Reshaping a Nanobody Against a Ribonuclease P Protein

The target is the ribonuclease P protein component from Chloroflexota.

Target sequence: MEKKFRLRKSKDFLQFRSGRKTYSDQLLRILFRFNCTSFSRVGFSVGKNVGNAVTRNRIKRRLREIVVLSDLLSSFQGDLIIIAKPNSGKSSFDDIRNSLISLVKRI

Starting nanobody, numbered sequentially along the chain: QVQLQESGGGLEQPGGSLRLSCATSGVTSDPYISGWYRQAPGKQRELVATFDGDDYTRYADFVEGRFTISRDNAKNTVYLQMNGLRPEDTAVYYCHALAKGEDSIFESLYWGQGTQVTVSS

Backbone model:
């Protein structure tokens, strides 16, 4: 039963692992790669090292809100993964927003 | 293909009400953020309300309790109930979503075509 095939992640994930750019600060890490699509995409990684489920959901929600409110996906063409570091679980919305905007500017 | 279709705009009197609808199809993620922006002539697009699908909502300060965002998951439809309309609410209202489409680990930002709301002065 457990050895039935599992659905693998799409080739997006495999292609993303090579040729990417990485930037980080004390709150976040971002991974970026140019893509051939007509629009930018974003992924979110908020691990258990950030906090409990409530905290992780809050941080993921905040990151999504920042992406939308700052029109962040229009500032580049490519695939972006946003990785929360442990300190982000205790940080204000504004600190996380300023971190993400600053990191994306380095692209 | 993620697609967003707005409806429910129109002409209304000050103090009146409108209910905007945004039918959403092709989303494969749960939860996903959705919401409403507006753009008045000569102004920049501005947030009206967002809903993350998990009981968290955010409203712009100018809403002042007059609008309510909600989602009917069974119909894949996001609503904006607009009460106490003012001439300043005149704008094109856009539905948006940050969501996954088919077969991707990434989310993208999708927009509807907009629906006109006009409040007579």
């Amino acid at each position: 039963m457990e050895k039935k095939f599992r659905l693998r992640k799409s080739k997006d994930f495999l292609q993303f692992r090579s040729g990417r750019k990485t930037y980080s600060d004390q709150l976040l890490r971002i991974l970026f790669r140019f893509n051939c699509t007509s629009f930018s995409r974003v992924g979110f990684s908020v691990g258990k090292n950030v906090g409990n489920a409530v905290t992780r959901n809050r941080i993921k929600r905040r990151l999504r809100e920042i992406v939308v409110l700052s029109d962040l996906l229009s500032s580049f063409q490519g695939d972006l993964i946003i990785i929360a570091k442990p300190n982000s679980g205790k940080s204000s919305f504004d600190d996380i927003r300023n971190s993400l905007i600053s990191l994306v500017k380095r692209i | 293909q993620v697609q967003l279709q707005e409806s429910g705009g129109g002409l209304e009197q000050p103090g009146g009400s409108l209910r905007l609808s945004c039918a959403t199809s092709g989303v494969t993620s749960d939860p996903y953020i959705s919401g409403w922006y507006r753009q008045a002539p000569g102004k920049q697009r501005e947030l009206v309300a967002t809903f993350d699908g998990d009981d968290y909502t955010r409203y712009a300060d100018f809403v002042e309790g007059r609008f309510t965002i909600s989602r009917d998951n069974a119909k894949n439809t996001v609503y904006l109930q607009m009460n106490g309309l003012r001439p300043e609410d005149t704008a094109v209202y856009y539905c948006h979503a940050l969501a996954k489409g088919e077969d991707s680990i990434f989310e993208s930002l999708y927009w509807g075509q907009g629906t006109q709301v006009t409040v007579s002065s």

All structures and binding outcomes described here are computed, not measured.

Round 1 changes leucine 98 to arginine and glutamate 107 to tyrosine, both in the nanobody's CDR3. The variant is a far poorer predicted binder, so the starting design remains the incumbent, the best so far and the basis for the next round. Leu98 lay against target Phe44, Val67 and Val68, while Glu107 formed a salt bridge with target Arg64 and a backbone hydrogen bond with target Val42. The variant cannot be placed reliably, but adding positive charge near target Arg64 while removing its partner is plausibly costly.

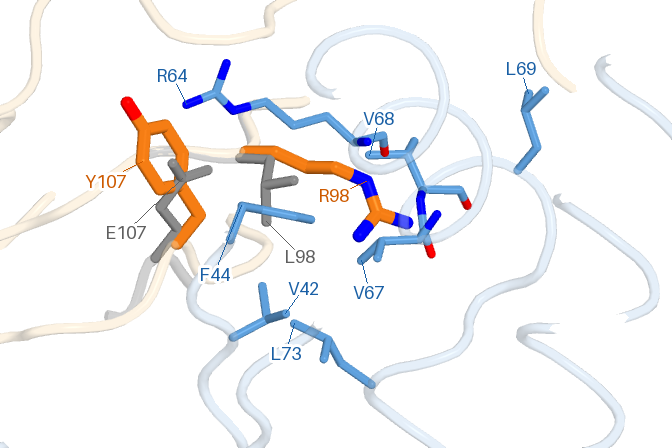
Leucine 98 to arginine and glutamate 107 to tyrosine, overlaid on the incumbent's pose near target Phe44 and Arg64, with old side chains gray, new ones orange and target residues blue. In every panel, a dashed line is a polar contact in that particular model; only those that persist from model to model count as bonds in the text.

Round 2 changes isoleucine 105 to leucine and leucine 109 to alanine in CDR3. The pair is predicted to be neutral and is not kept. Leu105 retains target Phe13 but leaves Lys9, and position 109 only grazes the target either way. The pose shifts, with binder Tyr32 replacing Ile33 against target Arg64 and Glu65.

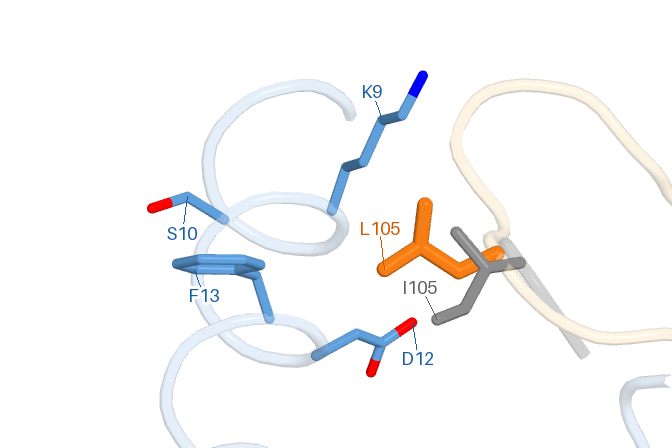
Isoleucine 105 to leucine, near target Lys9 and Phe13.

Round 3 changes proline 31 to lysine in CDR1, with aspartate 103 to asparagine and serine 108 to leucine in CDR3. The result is a poorer predicted binder. Leu108 reaches target Arg41 as well as Phe39, and the other new residues hardly engage. Binder Ile105 loses target Phe13, but the contacts offer no clear explanation.

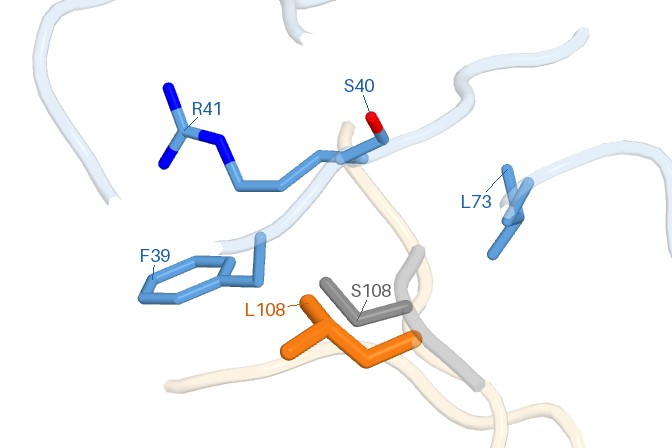
Serine 108 to leucine, near target Phe39 and Arg41.

In round 4, isoleucine 33 to glutamate in CDR1 and phenylalanine 106 to lysine in CDR3 are together predicted to be strongly deleterious. Ile33 rested on target Arg64 and Glu65, and Phe106 sat among target Phe16, Arg41, Val42, Asp79 and Ile81. No dependable pose emerges, though that partly hydrophobic site seems ill suited to lysine.

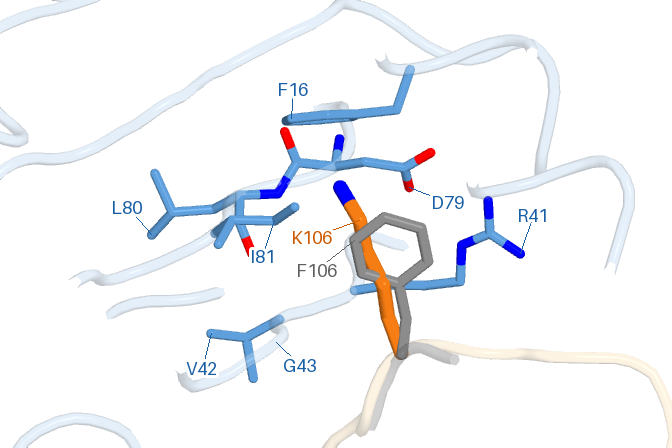
Phenylalanine 106 to lysine, overlaid on the incumbent's pose near target Phe16 and Ile81.

Round 5 changes aspartate 52 to asparagine in CDR2 and leucine 109 to serine. The predicted effect is neutral, and the incumbent stays. Position 52 trades a salt bridge with target Arg61 for a backbone hydrogen bond to Glu65, while Ser109 remains peripheral. In the shifted pose, binder Asp30 pairs with target Arg64, perhaps compensating.

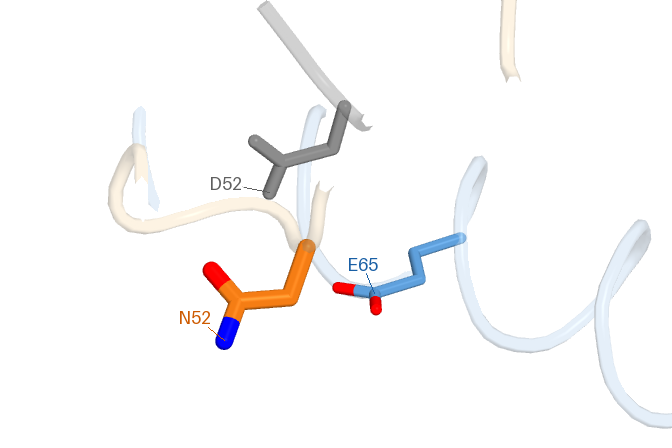
Aspartate 52 to asparagine near target Glu65, with the incumbent overlaid on the new pose.

Round 6 changes glycine 101 to glutamate, isoleucine 105 to phenylalanine and serine 108 to valine, all in CDR3. This is a better predicted binder and becomes the incumbent. Where glycine made no steady contact, Glu101 forms a salt bridge with target Arg41. Phe105 leaves target Lys9, keeps Phe13 and reaches Gly43, Phe44 and Ile81 in the strands, while its backbone hydrogen-bonds to target Asp12. Val108 covers target Arg41 as well as Phe39. Fuller coverage of the strands probably helps, though no single change can be credited.

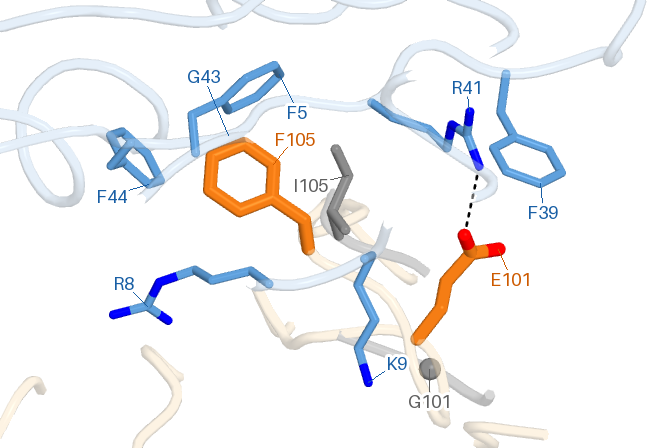
Isoleucine 105 to phenylalanine and glycine 101 to glutamate, near target Arg41, Gly43 and Phe44.

Round 7 combines threonine 50 to isoleucine in CDR2 with phenylalanine 106 to glycine and glutamate 107 to proline. These are predicted to be strongly deleterious, leaving no credible pose. Thr50 only brushed the target. Glycine removes the ring that lay on the target strands, and proline lacks both the charge that paired with target Arg64 and an amide hydrogen for backbone pairing, so either could be responsible.

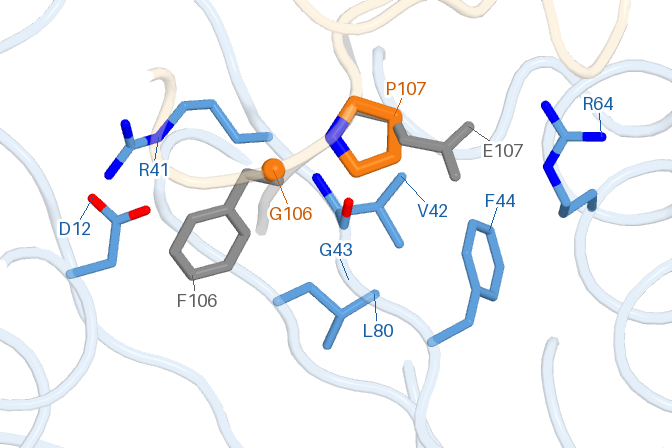
Phenylalanine 106 to glycine and glutamate 107 to proline, overlaid on the incumbent's pose near target Val42 and Arg64.

Round 8, arginine 58 to serine in CDR2 with phenylalanine 106 to asparagine, gives a far poorer predicted binder. Binder Arg58 formed a salt bridge with target Glu65 and touched Leu69 and Phe93. The new complex is too uncertain to read, but small polar residues probably replace neither that reach nor the packing of binder Phe106.

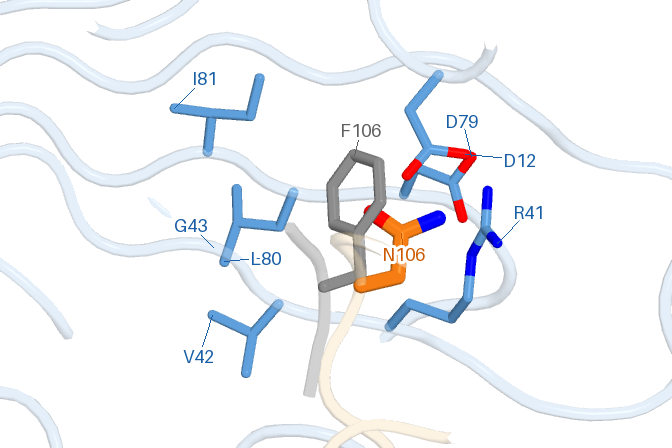
Phenylalanine 106 to asparagine, overlaid on the incumbent's pose near target Val42 and Ile81.

Round 9 changes arginine 58 to histidine and phenylalanine 105 to valine, and is predicted to be deleterious. His58 keeps target Leu69 but loses the bridge to Glu65. Val105 lies against target Lys9 and Asp12, apparently too short to reach the strands.

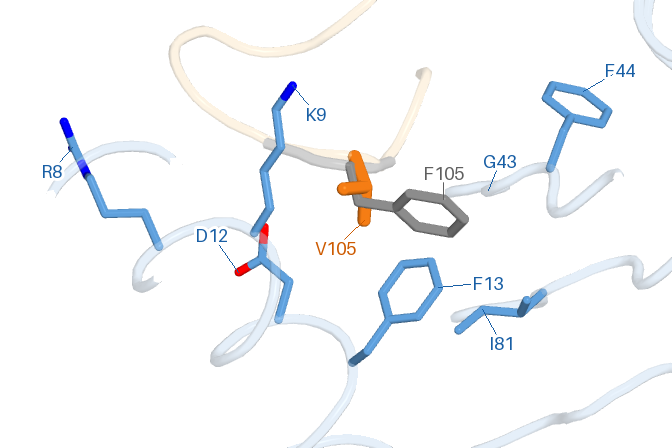
Phenylalanine 105 to valine, near target Lys9, Asp12 and Phe44.

In round 10, phenylalanine 105 to asparagine and phenylalanine 106 to tyrosine yield a poorer predicted binder. The pose shifts, and Asn105 merely skims target Val42. Tyr106 holds target Arg41, Val42 and Asp79 but loses Asp12, Phe16, Gly43 and Ile81. A ring at 106 appears insufficient by itself to preserve the fit.

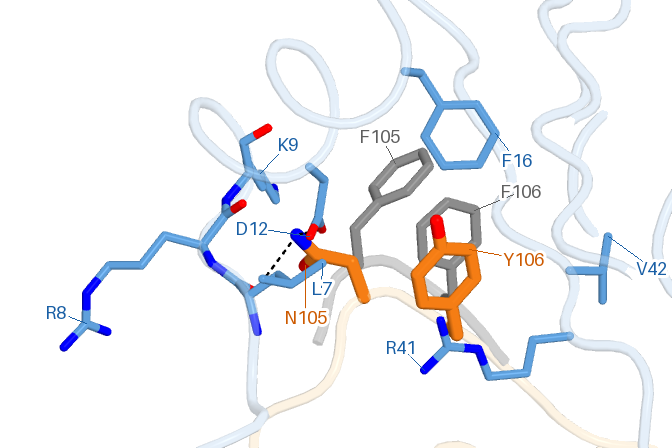
Phenylalanine 105 to asparagine and phenylalanine 106 to tyrosine, near target Phe16, Arg41 and Val42.

Round 11 changes isoleucine 33 to glutamine and arginine 58 to valine. The pair is predicted to be neutral and is set aside. In a different pose, Gln33 hydrogen-bonds to target Arg64 and the backbone of Asn57, while Val58 meets target Arg61. These contacts may offset the lost bridge to target Glu65.

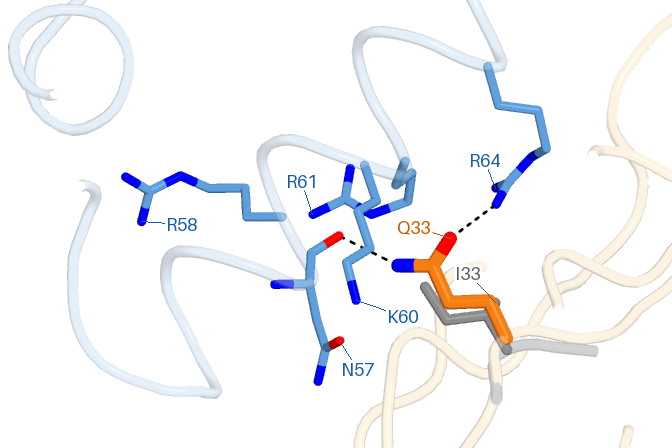
Isoleucine 33 to glutamine near target Asn57 and Arg64, with the incumbent overlaid on the new pose.

Round 12 changes threonine 50 to tryptophan and glutamate 107 to arginine. A far poorer predicted binder results, with no trustworthy pose. Reversing the charge at 107 would turn attraction to target Arg64 into repulsion, and tryptophan may crowd target Val68 and Leu69, which threonine only brushed.

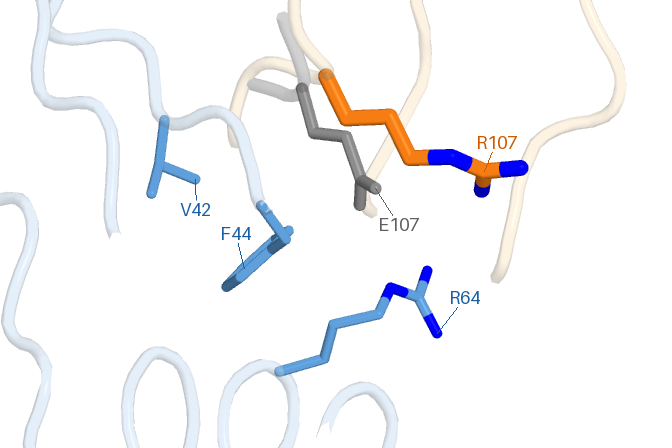
Glutamate 107 to arginine, overlaid on the incumbent's pose near target Val42, Phe44 and Arg64.

Round 13, tyrosine 56 to isoleucine in CDR2 with phenylalanine 106 to leucine, is predicted to be deleterious. Position 56 lets go of target Arg61, Leu106 loses target Asp12, Phe16, Gly43 and Ile81, and binder Arg58 loses its salt bridge. Leucine seems to fill the phenylalanine's site only partly, despite being hydrophobic.

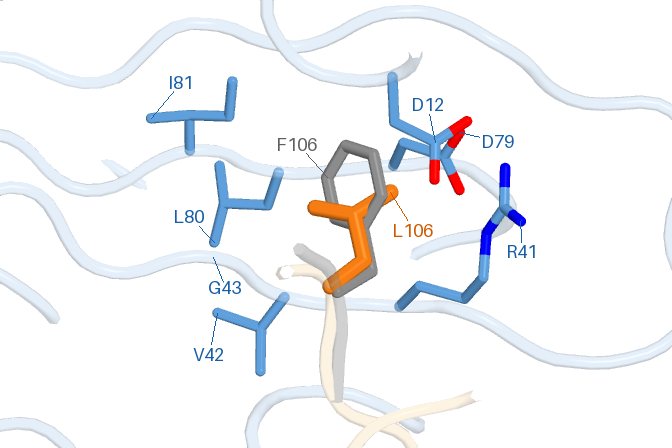
Phenylalanine 106 to leucine, near target Arg41, Val42 and Asp79.

Round 14 changes arginine 58 to leucine and, in CDR3, serine 104 to arginine. The variant is a poorer predicted binder. Ser104 hydrogen-bonded to target Asp12, whereas Arg104 brings positive charge close to target Arg41, whose bridge with binder Glu101 disappears. Leu58 cannot pair with target Glu65, so charge matching probably suffers at both sites.

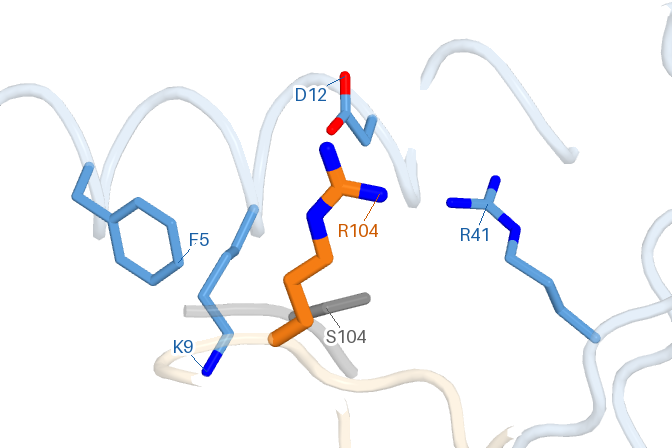
Serine 104 to arginine, near target Asp12 and Arg41.

In round 15, glutamate 107 to leucine and valine 108 to methionine are predicted to be strongly deleterious. No reliable pose is found. Leucine could in principle keep the backbone bond to target Val42 but not the bridge to Arg64, which suggests the charge matters. Methionine may also fit poorly against target Phe39 and Arg41.

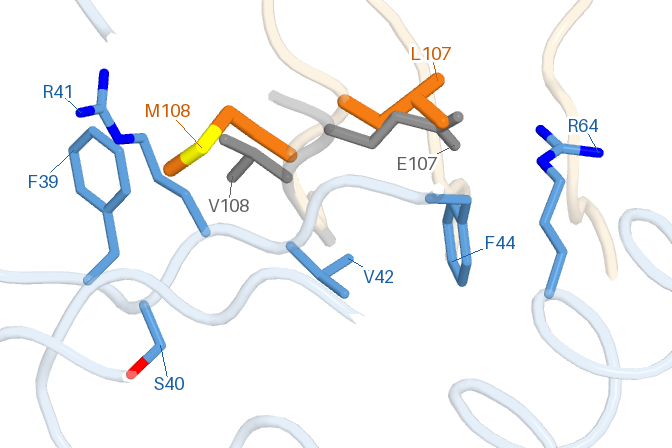
Glutamate 107 to leucine and valine 108 to methionine, overlaid on the incumbent's pose near target Phe39 and Arg64.

Round 16 changes glycine 53 to arginine in CDR2 and aspartate 103 to glycine. The pair is predicted to be beneficial and is carried forward. Asp103 only grazed target Lys9, and neither new residue touches the target steadily. Binder Tyr32 gains target Arg64, while binder Ile33 and Arg58 lose target Glu65 and Phe93, respectively. These contacts do not explain the gain.

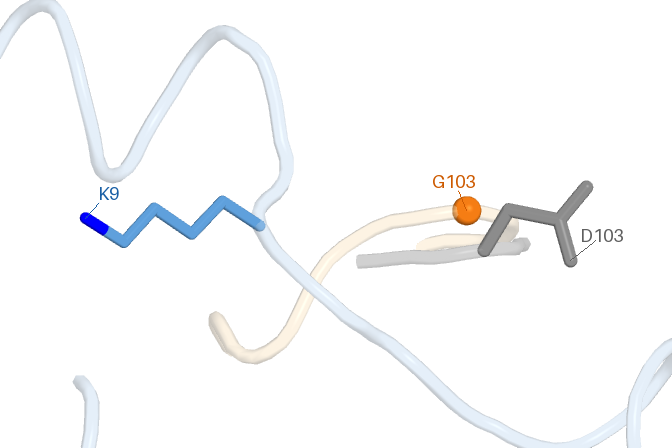
Aspartate 103 to glycine, near target Lys9.

Round 17, isoleucine 33 to tyrosine with leucine 109 to serine, gives a better predicted binder and a new incumbent. Tyr33 spans target Glu65 as well as Arg64 and Val68 along the helix, and framework Arg45 gains a hydrogen bond to target Ser74. Ser109 scarcely meets the target and was part of a neutral pair in round 5, so the broad tyrosine ring is the likelier cause, though it is not tested alone.

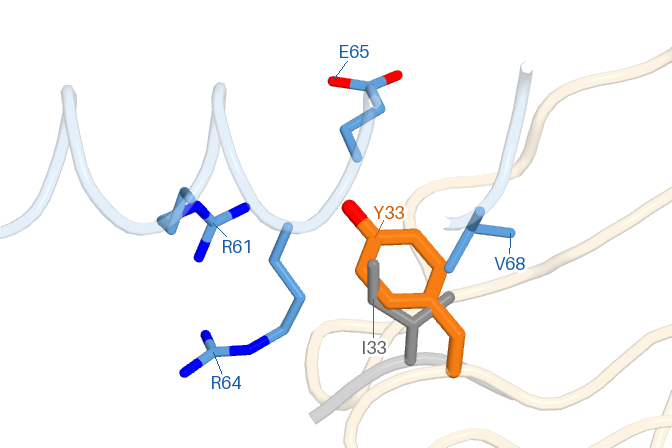
Isoleucine 33 to tyrosine, near target Arg64, Glu65 and Val68.

Round 18 changes glutamate 101 to glutamine, phenylalanine 105 to threonine and glutamate 107 to tryptophan. Together they are predicted to be strongly deleterious, and the variant has no convincing placement. It probably suffers from losing the acidic partners of target Arg41 and Arg64, along with the ring that covered target Gly43, Phe44 and Ile81.

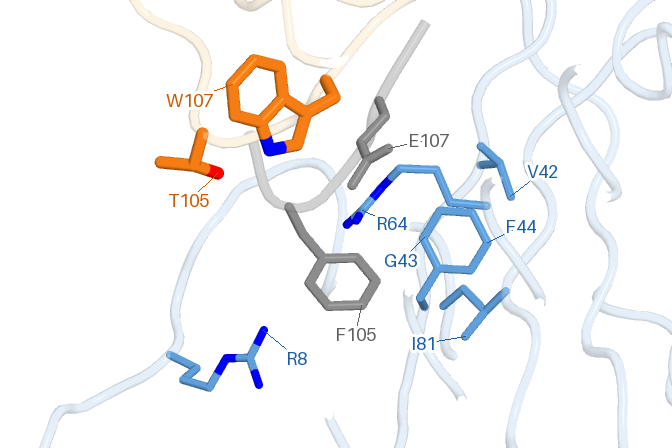
Glutamate 107 to tryptophan and phenylalanine 105 to threonine, overlaid on the incumbent's pose near target Phe44 and Arg64.

The best design is the incumbent from round 17, a far better predicted binder than the start, with a confidently modelled interface. It carries Glu101, Phe105 and Val108 from round 6, Arg53 and Gly103 from round 16, and Tyr33 and Ser109 from round 17.

Final sequence: QVQLQESGGGLEQPGGSLRLSCATSGVTSDPYYSGWYRQAPGKQRELVATFDRDDYTRYADFVEGRFTISRDNAKNTVYLQMNGLRPEDTAVYYCHALAKEEGSFFEVSYWGQGTQVTVSS

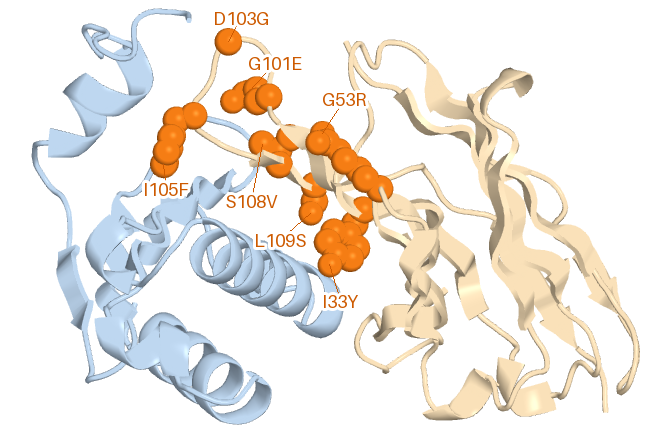
The whole final complex, with the target pale blue, the binder pale orange and side chains that differ from the start as orange spheres.

Against this target, the predictions favor a CDR3 that lies along the strand from Arg41 to Phe44. They prefer phenylalanines at binder positions 105 and 106 to cover that strand and target Ile81, and glutamate at 107 to pair with the backbone of target Val42 and the charge of Arg64. Around this core, the favored design places Glu101 and Val108 against target Arg41, and a small polar Ser104 by target Asp12. On the target helix bearing Arg64, Glu65 and Val68, it uses aromatic Tyr33, hydrophobic Leu98 and basic Arg58, although a different pose can do without that arginine.

Because the changes came in groups, each preference is an inference. The predictions weigh most heavily against replacing binder Glu107 or Phe106, and also disfavor shrinking Phe105 or putting positive charge at binder positions 98 and 104, close to the target's arginines.